# Fitting a minibinder to a Streptomyces carrier domain

The surface covered by this binder, on a carrier domain-containing protein from Streptomyces, has two parts: a largely hydrophobic helix with a serine at its start, and a neighbouring loop rich in acidic residues. A 91-residue minibinder lays its second and fourth helices across them. All structures and binding effects described here are computed, not measured in a laboratory.

Target sequence: MNSRDDITAVVHDTLNEILKDAEFDPVSFTGAERITDIGFTSLLLARLIIQLEAALGADPFEERYVVSDIRTVDELIDAYRQTLQASAVG

Starting binder: SSEAKEEVIELLLEIVENAIEEAKERGEDDEVIAKLQLILGLLEFAYEKLLGKEDEKVVEEALEKVKGIDFTKDLRNAYRAAKDLVKEVMA

Structure prediction before any mutation:
Amino acid sequence: MNSRDDITAVVHDTLNEILKDAEFDPVSFTGAERITDIGFTSLLLARLIIQLEAALGADPFEERYVVSDIRTVDELIDAYRQTLQASAVG
Amino acid sequence: SSEAKEEVIELLLEIVENAIEEAKERGEDDEVIAKLQLILGLLEFAYEKLLGKEDEKVVEEALEKVKGIDFTKDLRNAYRAAKDLVKEVMA
């Protein structure tokens, strides 16, 4: 089982759930998409962080990561993966 | 009243919006501006959820959690408080 693949699926699904609620078409993500280009600034980004914390149990932006350093979907996934790995080690 | 409480949250949003503009004018680091923008987003999300609430106790309890917090200075504390507010109003 590749835990990165599981995190990727959750992030992609959550992004599309929020896009749907905001009346946008779903996106077939490659990972290179810029978060701001798909509309995740301020309000939608806040929704994403809250929903991902509920689904994954982590918030990389509380201490570990600087929001302005995360630009693409793949960078976002890696931030969650590394935060979850740090929490699991302990 | 519930309208007075909505005005309190709207005032807090305006304070953070002004803090973002002032930080940009001062040339603050992108990290500071991005953190303030994320705090604003969390407060906007909480505001949207509070507008859907009919129970004044829920609104009063949520507002009490942010009372006395400076959303423009201790950004780590402000971020956590904004997240806690969202989680409270979503429950």

Each mutant is compared with the parent sequence, the best design up to that point. Mutations are always in the binder, and a mutant is set aside unless it is said to be carried forward.

## Leu38→Ala/Glu44→Thr

What happens when two side chains on helix 2 shrink? Leu38 rests against the target's Leu45 and Ile49, while Glu44 hydrogen-bonds to target Ser42.

The modelled interaction gets much weaker. Ala38 has no lasting contact, and Thr44 only grazes target Leu43. Alanine probably leaves a hydrophobic gap, though the lost hydrogen bond may also count.

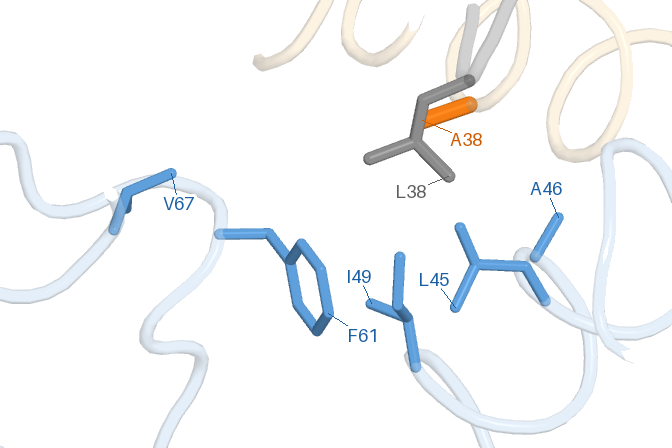
Leu38→Ala near target Leu45 and Ile49, with the old side chain gray, the new one orange and target residues blue. The close-ups each come from a single predicted structure, whose polar contacts are dashed; the text counts only contacts that most of the models share.

## Glu31→Trp/Lys35→Leu/Lys83→Asn

Can neutral residues stand in for charged ones? Glu31 touches target Val66, and Lys35 hydrogen-bonds to the backbone of target Phe61. Lys83 lies against the target's Ile50 and forms salt bridges with its Glu53, Asp59 and Glu62.

The modelled interaction is far weaker, and the binder cannot be placed reliably. Losing the positive charge facing the acidic cluster is a plausible cause, but there are no trustworthy contacts to confirm it.

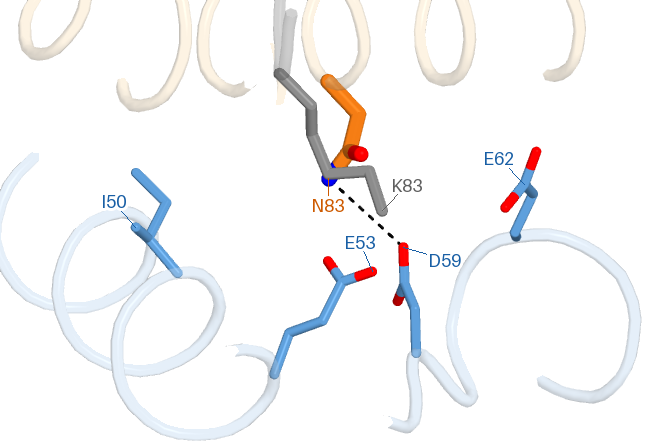
Lys83→Asn beside target Glu53, Asp59 and Glu62.

## Gly41→Met/Leu42→Tyr/Lys83→His

How do larger residues fare along the target helix, with histidine at 83? Gly41 hardly meets the target, Leu42 covers target Ala46 and Ile50, and Lys83 bridges to the acidic cluster.

This combination weakens the modelled interaction. Met41 reaches target Ser42 and Leu45, and Tyr42 keeps leucine's partners. His83, shorter and mostly neutral, retains Ile50 but no salt bridges, a loss that may outweigh the added packing.

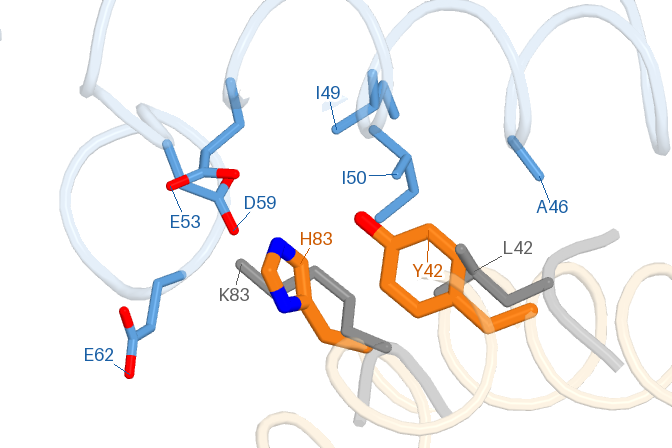
Lys83→His and Leu42→Tyr with target Ala46, Ile50, Glu53, Asp59 and Glu62.

## Glu44→Asp/Val86→Phe

What does a shorter acid do alongside a new aromatic ring? Glu44 hydrogen-bonds to target Ser42, and Val86 sits against target Ile50.

A much weaker modelled interaction results. Asp44 trades the hydrogen bond for contact with target Leu43, while Phe86 reaches Arg47 as well as Ile50. Binder Phe45 loses Ile50 and binder Glu48 loses its salt bridge to Arg47, so the new ring may crowd its neighbours.

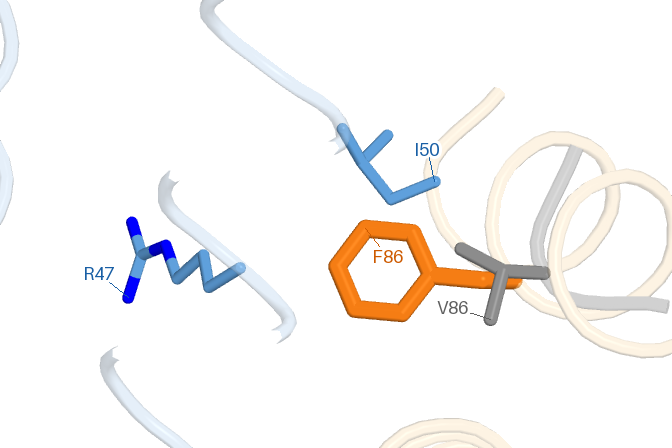
Val86→Phe next to target Arg47 and Ile50.

## Phe45→His/Glu48→Lys

How does the area around target Arg47 respond to a polar ring and a reversed charge? Binder Phe45 spans the target's Leu43, Arg47 and Ile50, and Glu48 pairs with Arg47.

The modelled interaction weakens sharply. His45 holds only Arg47, and Lys48 just brushes Leu43. Reduced hydrophobic cover and a positive charge near arginine could both contribute.

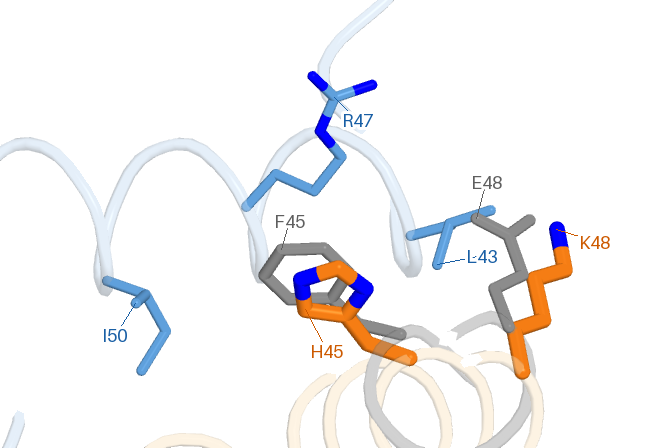
Phe45→His and Glu48→Lys facing target Leu43, Arg47 and Ile50.

## Asp30→Thr/Glu31→Phe/Met90→Tyr

What do aromatic residues do at the ends of the interface? Asp30 skims target Ser68, Glu31 touches Val66, and Met90 leans on Ile50.

Here the modelled interaction gets weaker. Thr30 makes no consistent contact, and Phe31 merely keeps Val66. Tyr90 gives up Ile50 for glancing contact with target Arg47 and Gln51, and binder Phe45 also loses Ile50. Uncovering that isoleucine is a likely cost.

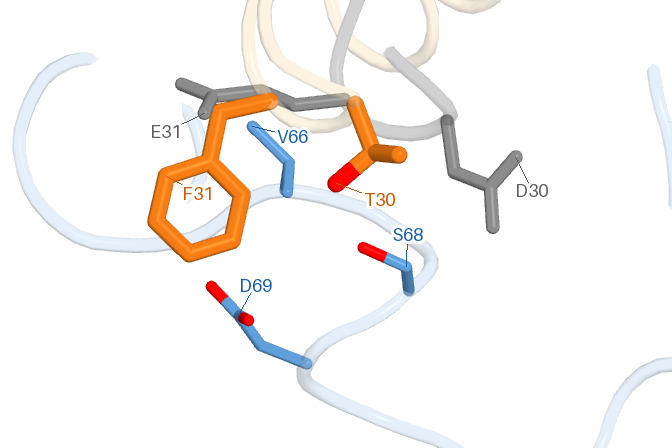
Glu31→Phe and Asp30→Thr near target Val66, Ser68 and Asp69.

## Gln37→Asp/Lys83→Arg

What follows from adding an acid and swapping one base for another? Gln37 scarcely reaches target Ser42, while Lys83 meets Ile50, Glu53, Asp59 and Glu62.

The modelled interaction gets stronger, and both mutations are carried forward. Asp37 settles against Ser42 and hydrogen-bonds to its backbone; aspartate often suits the exposed backbone NH groups at the start of a helix. Arg83 leaves Ile50 and Glu53 but bridges Asp59 and Glu62, lying against the latter. Either change could supply the gain, which comes despite the loss of binder Glu48's salt bridge.

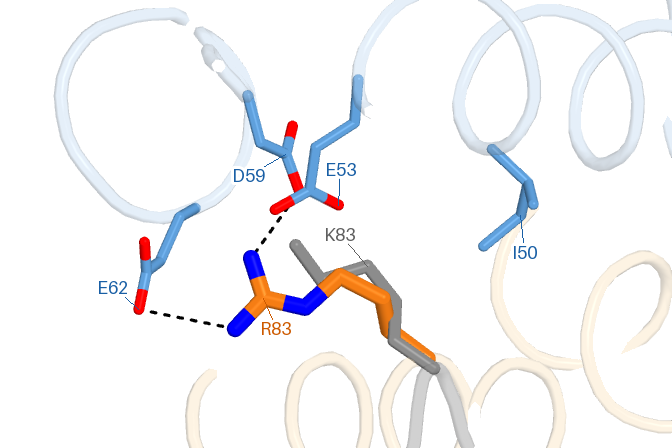
Lys83→Arg among target Ile50, Glu53, Asp59 and Glu62.

## Leu42→Ile/Lys87→Pro

How do a leucine isomer and a proline affect the new parent sequence? Leu42 covers target Ala46 and Ile50, and Lys87 forms a salt bridge with target Glu53.

The modelled interaction becomes much weaker. Ile42 keeps both partners, but Pro87 has no steady contact, and binder Asp37 lets go of Ser42. Proline removes the charge and may distort helix 4, although isoleucine could share the blame.

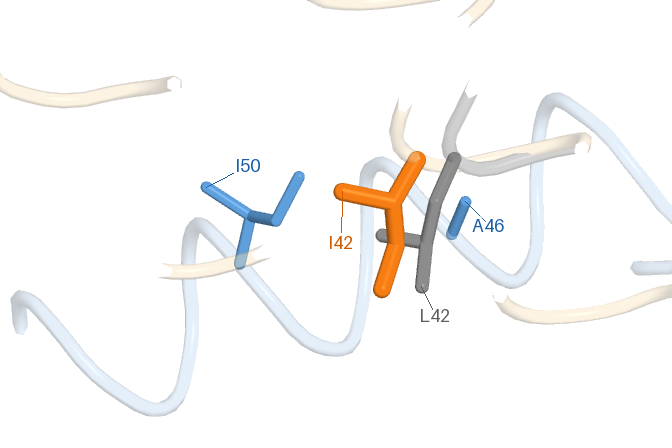
Leu42→Ile against target Ala46 and Ile50.

## Leu38→Val/Arg76→Gly/Tyr79→Gln

What if side chains shrink on both helices? Leu38 now nestles among the target's Leu45, Ala46, Ile49 and Val67. Arg76 grazes Glu62 and Glu63, while Tyr79 hydrogen-bonds to Asp59 and rests on Phe61 and Glu62.

The modelled interaction is far weaker, with no dependable binding position. Stripping bulk from both helices probably removes too much support, but the individual effects cannot be separated.

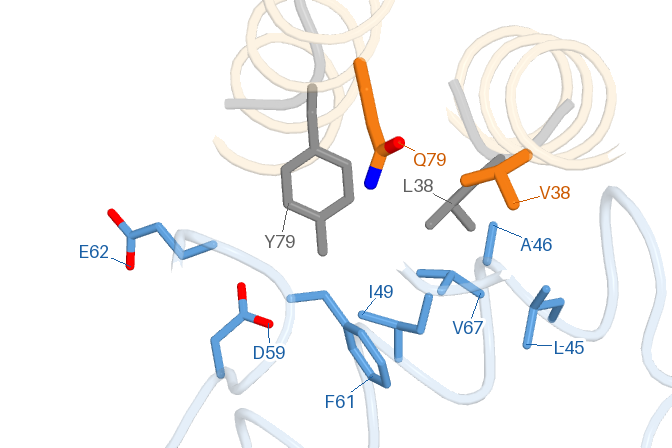
Leu38→Val and Tyr79→Gln with target Leu45, Ile49, Asp59 and Phe61.

## Lys35→Thr/Glu44→Gln/Phe45→Tyr

What comes of removing two charges and giving a ring a hydroxyl? Lys35 hydrogen-bonds to the backbone of target Phe61, Glu44 now only skims Ser42 and Leu43, and Phe45 spans Leu43, Arg47 and Ile50.

These mutations strengthen the modelled interaction and all join the parent sequence. Thr35 lightly touches target Val66 and Val67, while Gln44 and Tyr45 keep their predecessors' contacts. Elsewhere, binder Arg80 loses its salt bridges, but Arg76 gains hydrogen bonds to the backbone of target Phe61 and Glu63. Shortening residue 35 may free that loop for Arg76.

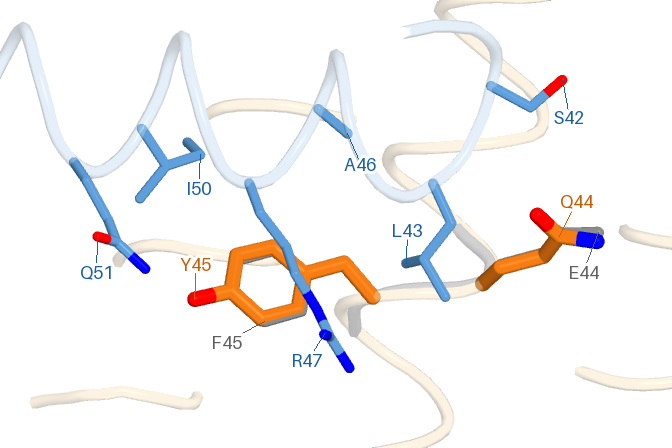
Phe45→Tyr and Glu44→Gln near target Ser42, Leu43, Arg47 and Ile50.

## Tyr79→Phe/Arg80→Ile/Lys87→Arg

How much do helix 4's polar groups matter? Tyr79 hydrogen-bonds to target Asp59, Arg80 to the backbone of Glu62, and Lys87 pairs with Glu53.

The modelled interaction gets weaker. Arg87 preserves the salt bridge, and Phe79 still touches Asp59 and Phe61, but lacks the hydroxyl for a hydrogen bond. Ile80 hardly reaches Glu62. A looser hold on the acidic loop is the likely explanation.

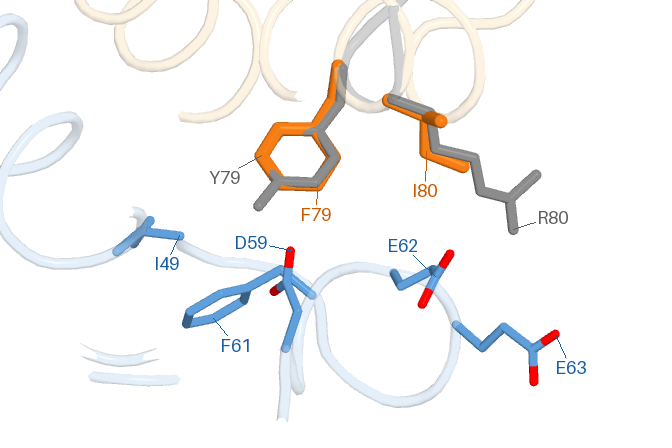
Tyr79→Phe and Arg80→Ile beside target Asp59, Phe61 and Glu62.

## Leu42→Ile/Arg80→Gln

What does isoleucine at 42 do when paired with glutamine at 80? Leu42 covers target Ala46 and Ile50, and Arg80 lies along Glu62, bonding to its backbone.

The pair gives a weaker modelled interaction. Gln80 touches Glu62 without the hydrogen bond, and Ile42 keeps Ala46 but loses Ile50. Isoleucine branches closer to the backbone and may fit less well, though it did reach Ile50 in the earlier mutant.

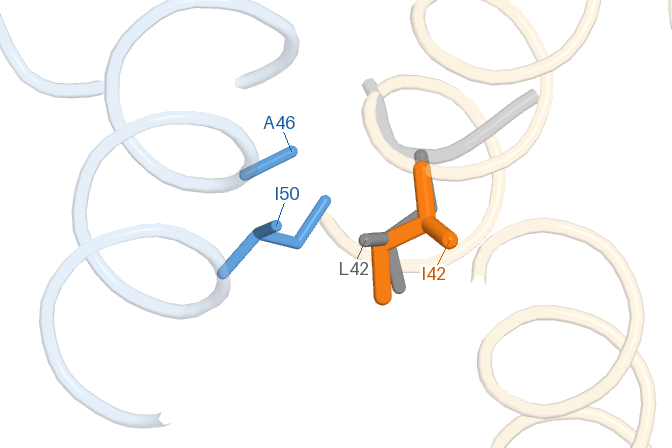
Leu42→Ile facing target Ala46 and Ile50.

## Tyr45→Phe/Arg83→Lys

What if two positions return to their starting residues? Tyr45 spans target Leu43, Arg47 and Ile50, while Arg83 bridges Asp59 and Glu62.

Reverting them weakens the modelled interaction. Phe45 has the same partners as tyrosine, and Lys83 even regains Ile50 and Glu53, so the contacts do not explain the result. At least one of Tyr45 and Arg83 appears to help.

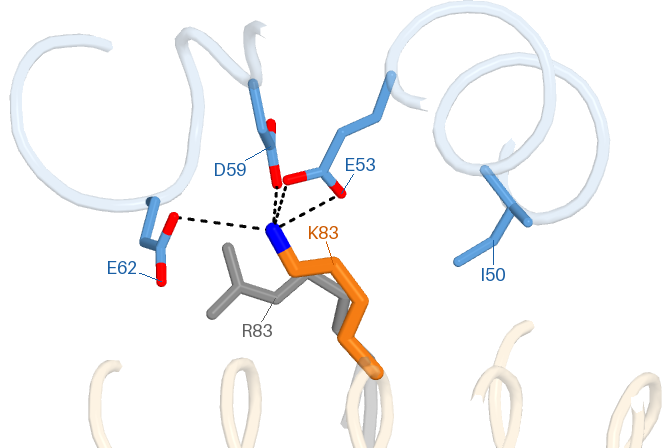
Arg83→Lys with target Ile50, Glu53, Asp59 and Glu62.

## Glu31→Arg/Tyr79→Ala

How does a charge reversal combine with the removal of a ring? Glu31 touches target Val66, and Tyr79 engages Asp59, Phe61 and Glu62.

The modelled interaction comes out weaker. Arg31 keeps Val66 and adds a salt bridge to target Asp69, but Ala79 makes no lasting contact. Binder Arg76 also loses its bonds to the backbone of Glu63 and Tyr65, suggesting that Tyr79 helps position the loop.

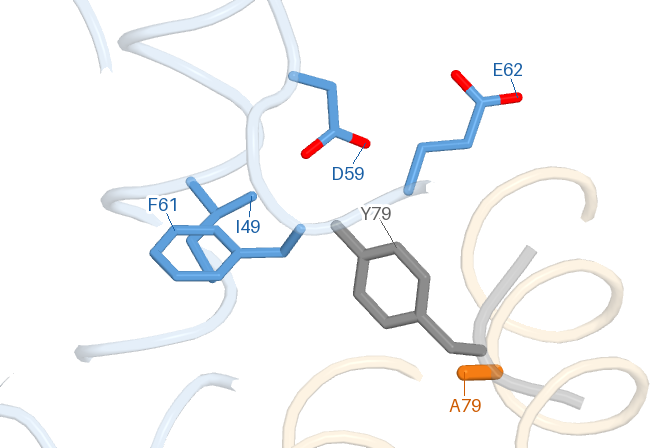
Tyr79→Ala opposite target Asp59, Phe61 and Glu62.

## Gly41→Leu/Arg76→Trp

Is there room for more hydrophobic bulk? Gly41 sits close to target Ser42, Leu43 and Ala46, while Arg76 hydrogen-bonds to the backbone of Phe61, Glu63 and Tyr65.

The modelled interaction gets far weaker. Trp76 only brushes Phe61 and Glu62. Leu41 meets Ser42, but binder Asp37 loses its hydrogen bonds there. Both sets of polar contacts disappear, perhaps because the larger groups shift the binder.

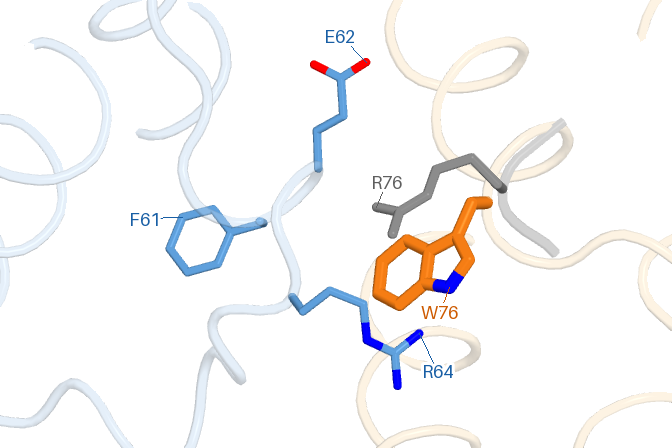
Arg76→Trp near target Phe61, Glu62 and Arg64, with the old binder laid onto the new pose.

## Asp37→Glu/Arg76→His/Arg80→Ile

Can other residues take over these hydrogen bonds? Asp37 bonds to target Ser42's side chain and backbone, and Arg76 and Arg80 bond to the loop backbone.

The modelled interaction is about the same, and the parent sequence stays. The backbone of Glu37 bonds to Ser42, His76 bonds to the backbone of target Glu62, and Ile80 rests against Glu62. These substitute contacts seem sufficient, so neither arginine looks indispensable.

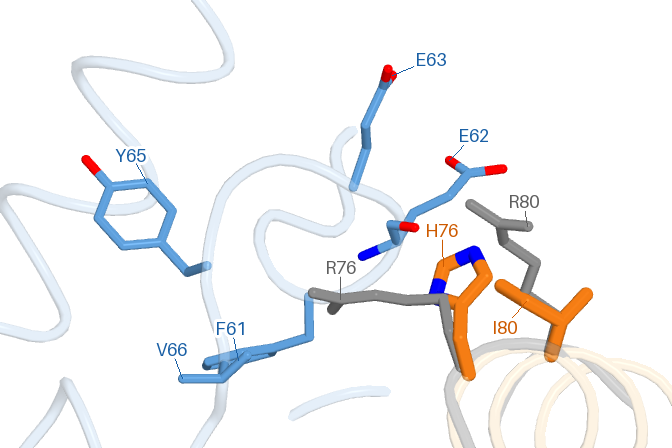
Arg76→His and Arg80→Ile along target Phe61, Glu62, Glu63 and Tyr65.

## Ala34→Val/Arg80→Met

What do two nonpolar replacements change? Ala34 touches target Ser68, and Arg80 lies along Glu62, bonding to its backbone.

The modelled interaction hardly changes, so neither is kept. Val34 still meets Ser68, Met80 still meets Glu62, and binder Arg76 picks up the bond to Glu62's backbone. Position 80 may need little more than a side chain that reaches its partner.

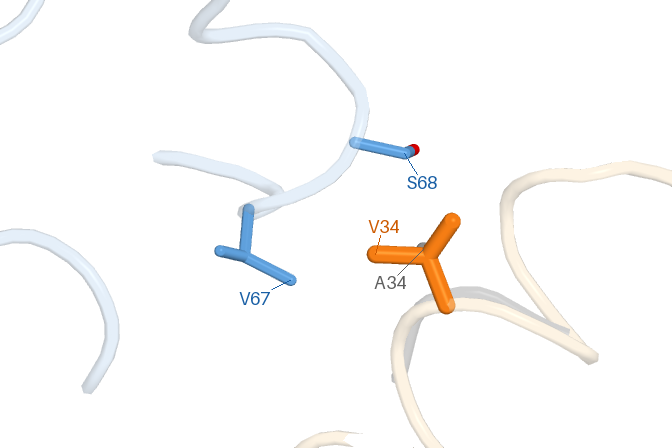
Ala34→Val beside target Val67 and Ser68.

## Ala34→Gly/Asp37→Glu/Arg83→Lys

What happens when glycine at 34 accompanies two charge-preserving swaps? Ala34 touches target Ser68, Asp37 bonds to Ser42, and Arg83 bridges Asp59 and Glu62.

The modelled interaction weakens greatly. Gly34 loses Ser68, and Glu37 makes only faint contact with Ser42, although Lys83 forms its usual salt bridges. Since Glu37 was tolerated in another combination, helix-loosening glycine or the loss of Arg83 may be what tips the balance.

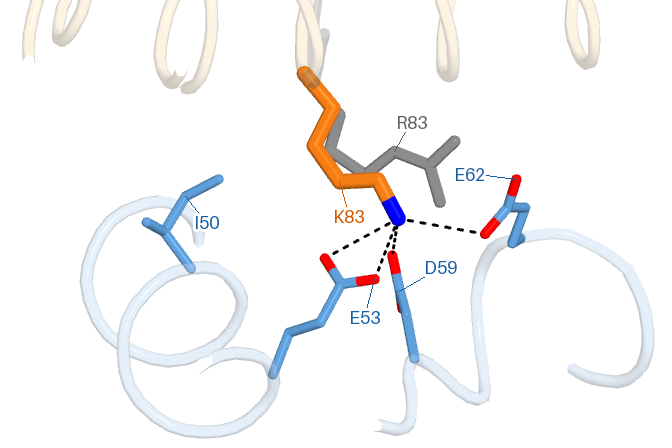
Arg83→Lys near target Ile50, Glu53, Asp59 and Glu62.

## What this target wants from a binder

The best design carries Lys35→Thr/Gln37→Asp/Glu44→Gln/Phe45→Tyr/Lys83→Arg. Its modelled interaction is much stronger than the starting binder's, and its interface is predicted with confidence.

Final binder: SSEAKEEVIELLLEIVENAIEEAKERGEDDEVIATLDLILGLLQYAYEKLLGKEDEKVVEEALEKVKGIDFTKDLRNAYRAARDLVKEVMA

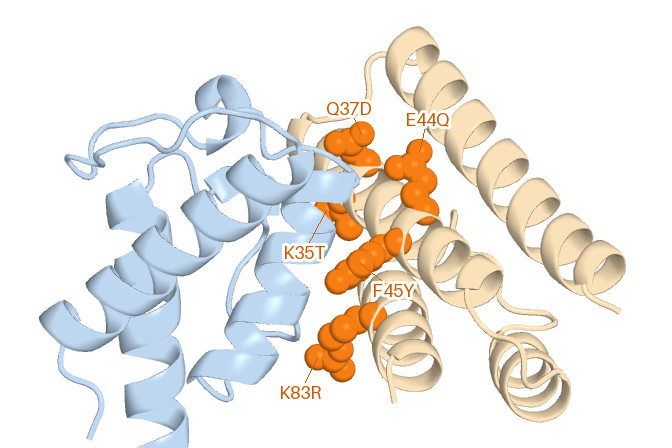
The final complex, with the target pale blue, the binder pale orange and side chains that differ from the start as orange spheres.

Every mutant combines changes, so preferences at single positions are inferences. On the target helix, the predictions favor close hydrophobic cover: binder Leu38 against Leu45 and Ile49, Leu42 against Ala46 and Ile50, and Tyr45 across Leu43, Arg47 and Ile50. Binder Val86 and Met90 complete the cover of Ile50, and Asp37 supplies hydrogen bonds at target Ser42.

At the acidic cluster, they favor binder Tyr79 with its hydroxyl, arginine at 83 facing Asp59 and Glu62, and a positive residue at 87 for Glu53. Position 76 suits a side chain that can hydrogen-bond to the loop backbone, while position 80 is more forgiving.

The predictions argue against shrinking binder residues 38 or 79, removing the charge at 83, adding bulk at 41 or 86, and placing glycine at 34 or proline at 87. They favor keeping the target helix and the acidic loop engaged together over gaining a new contact at the expense of either.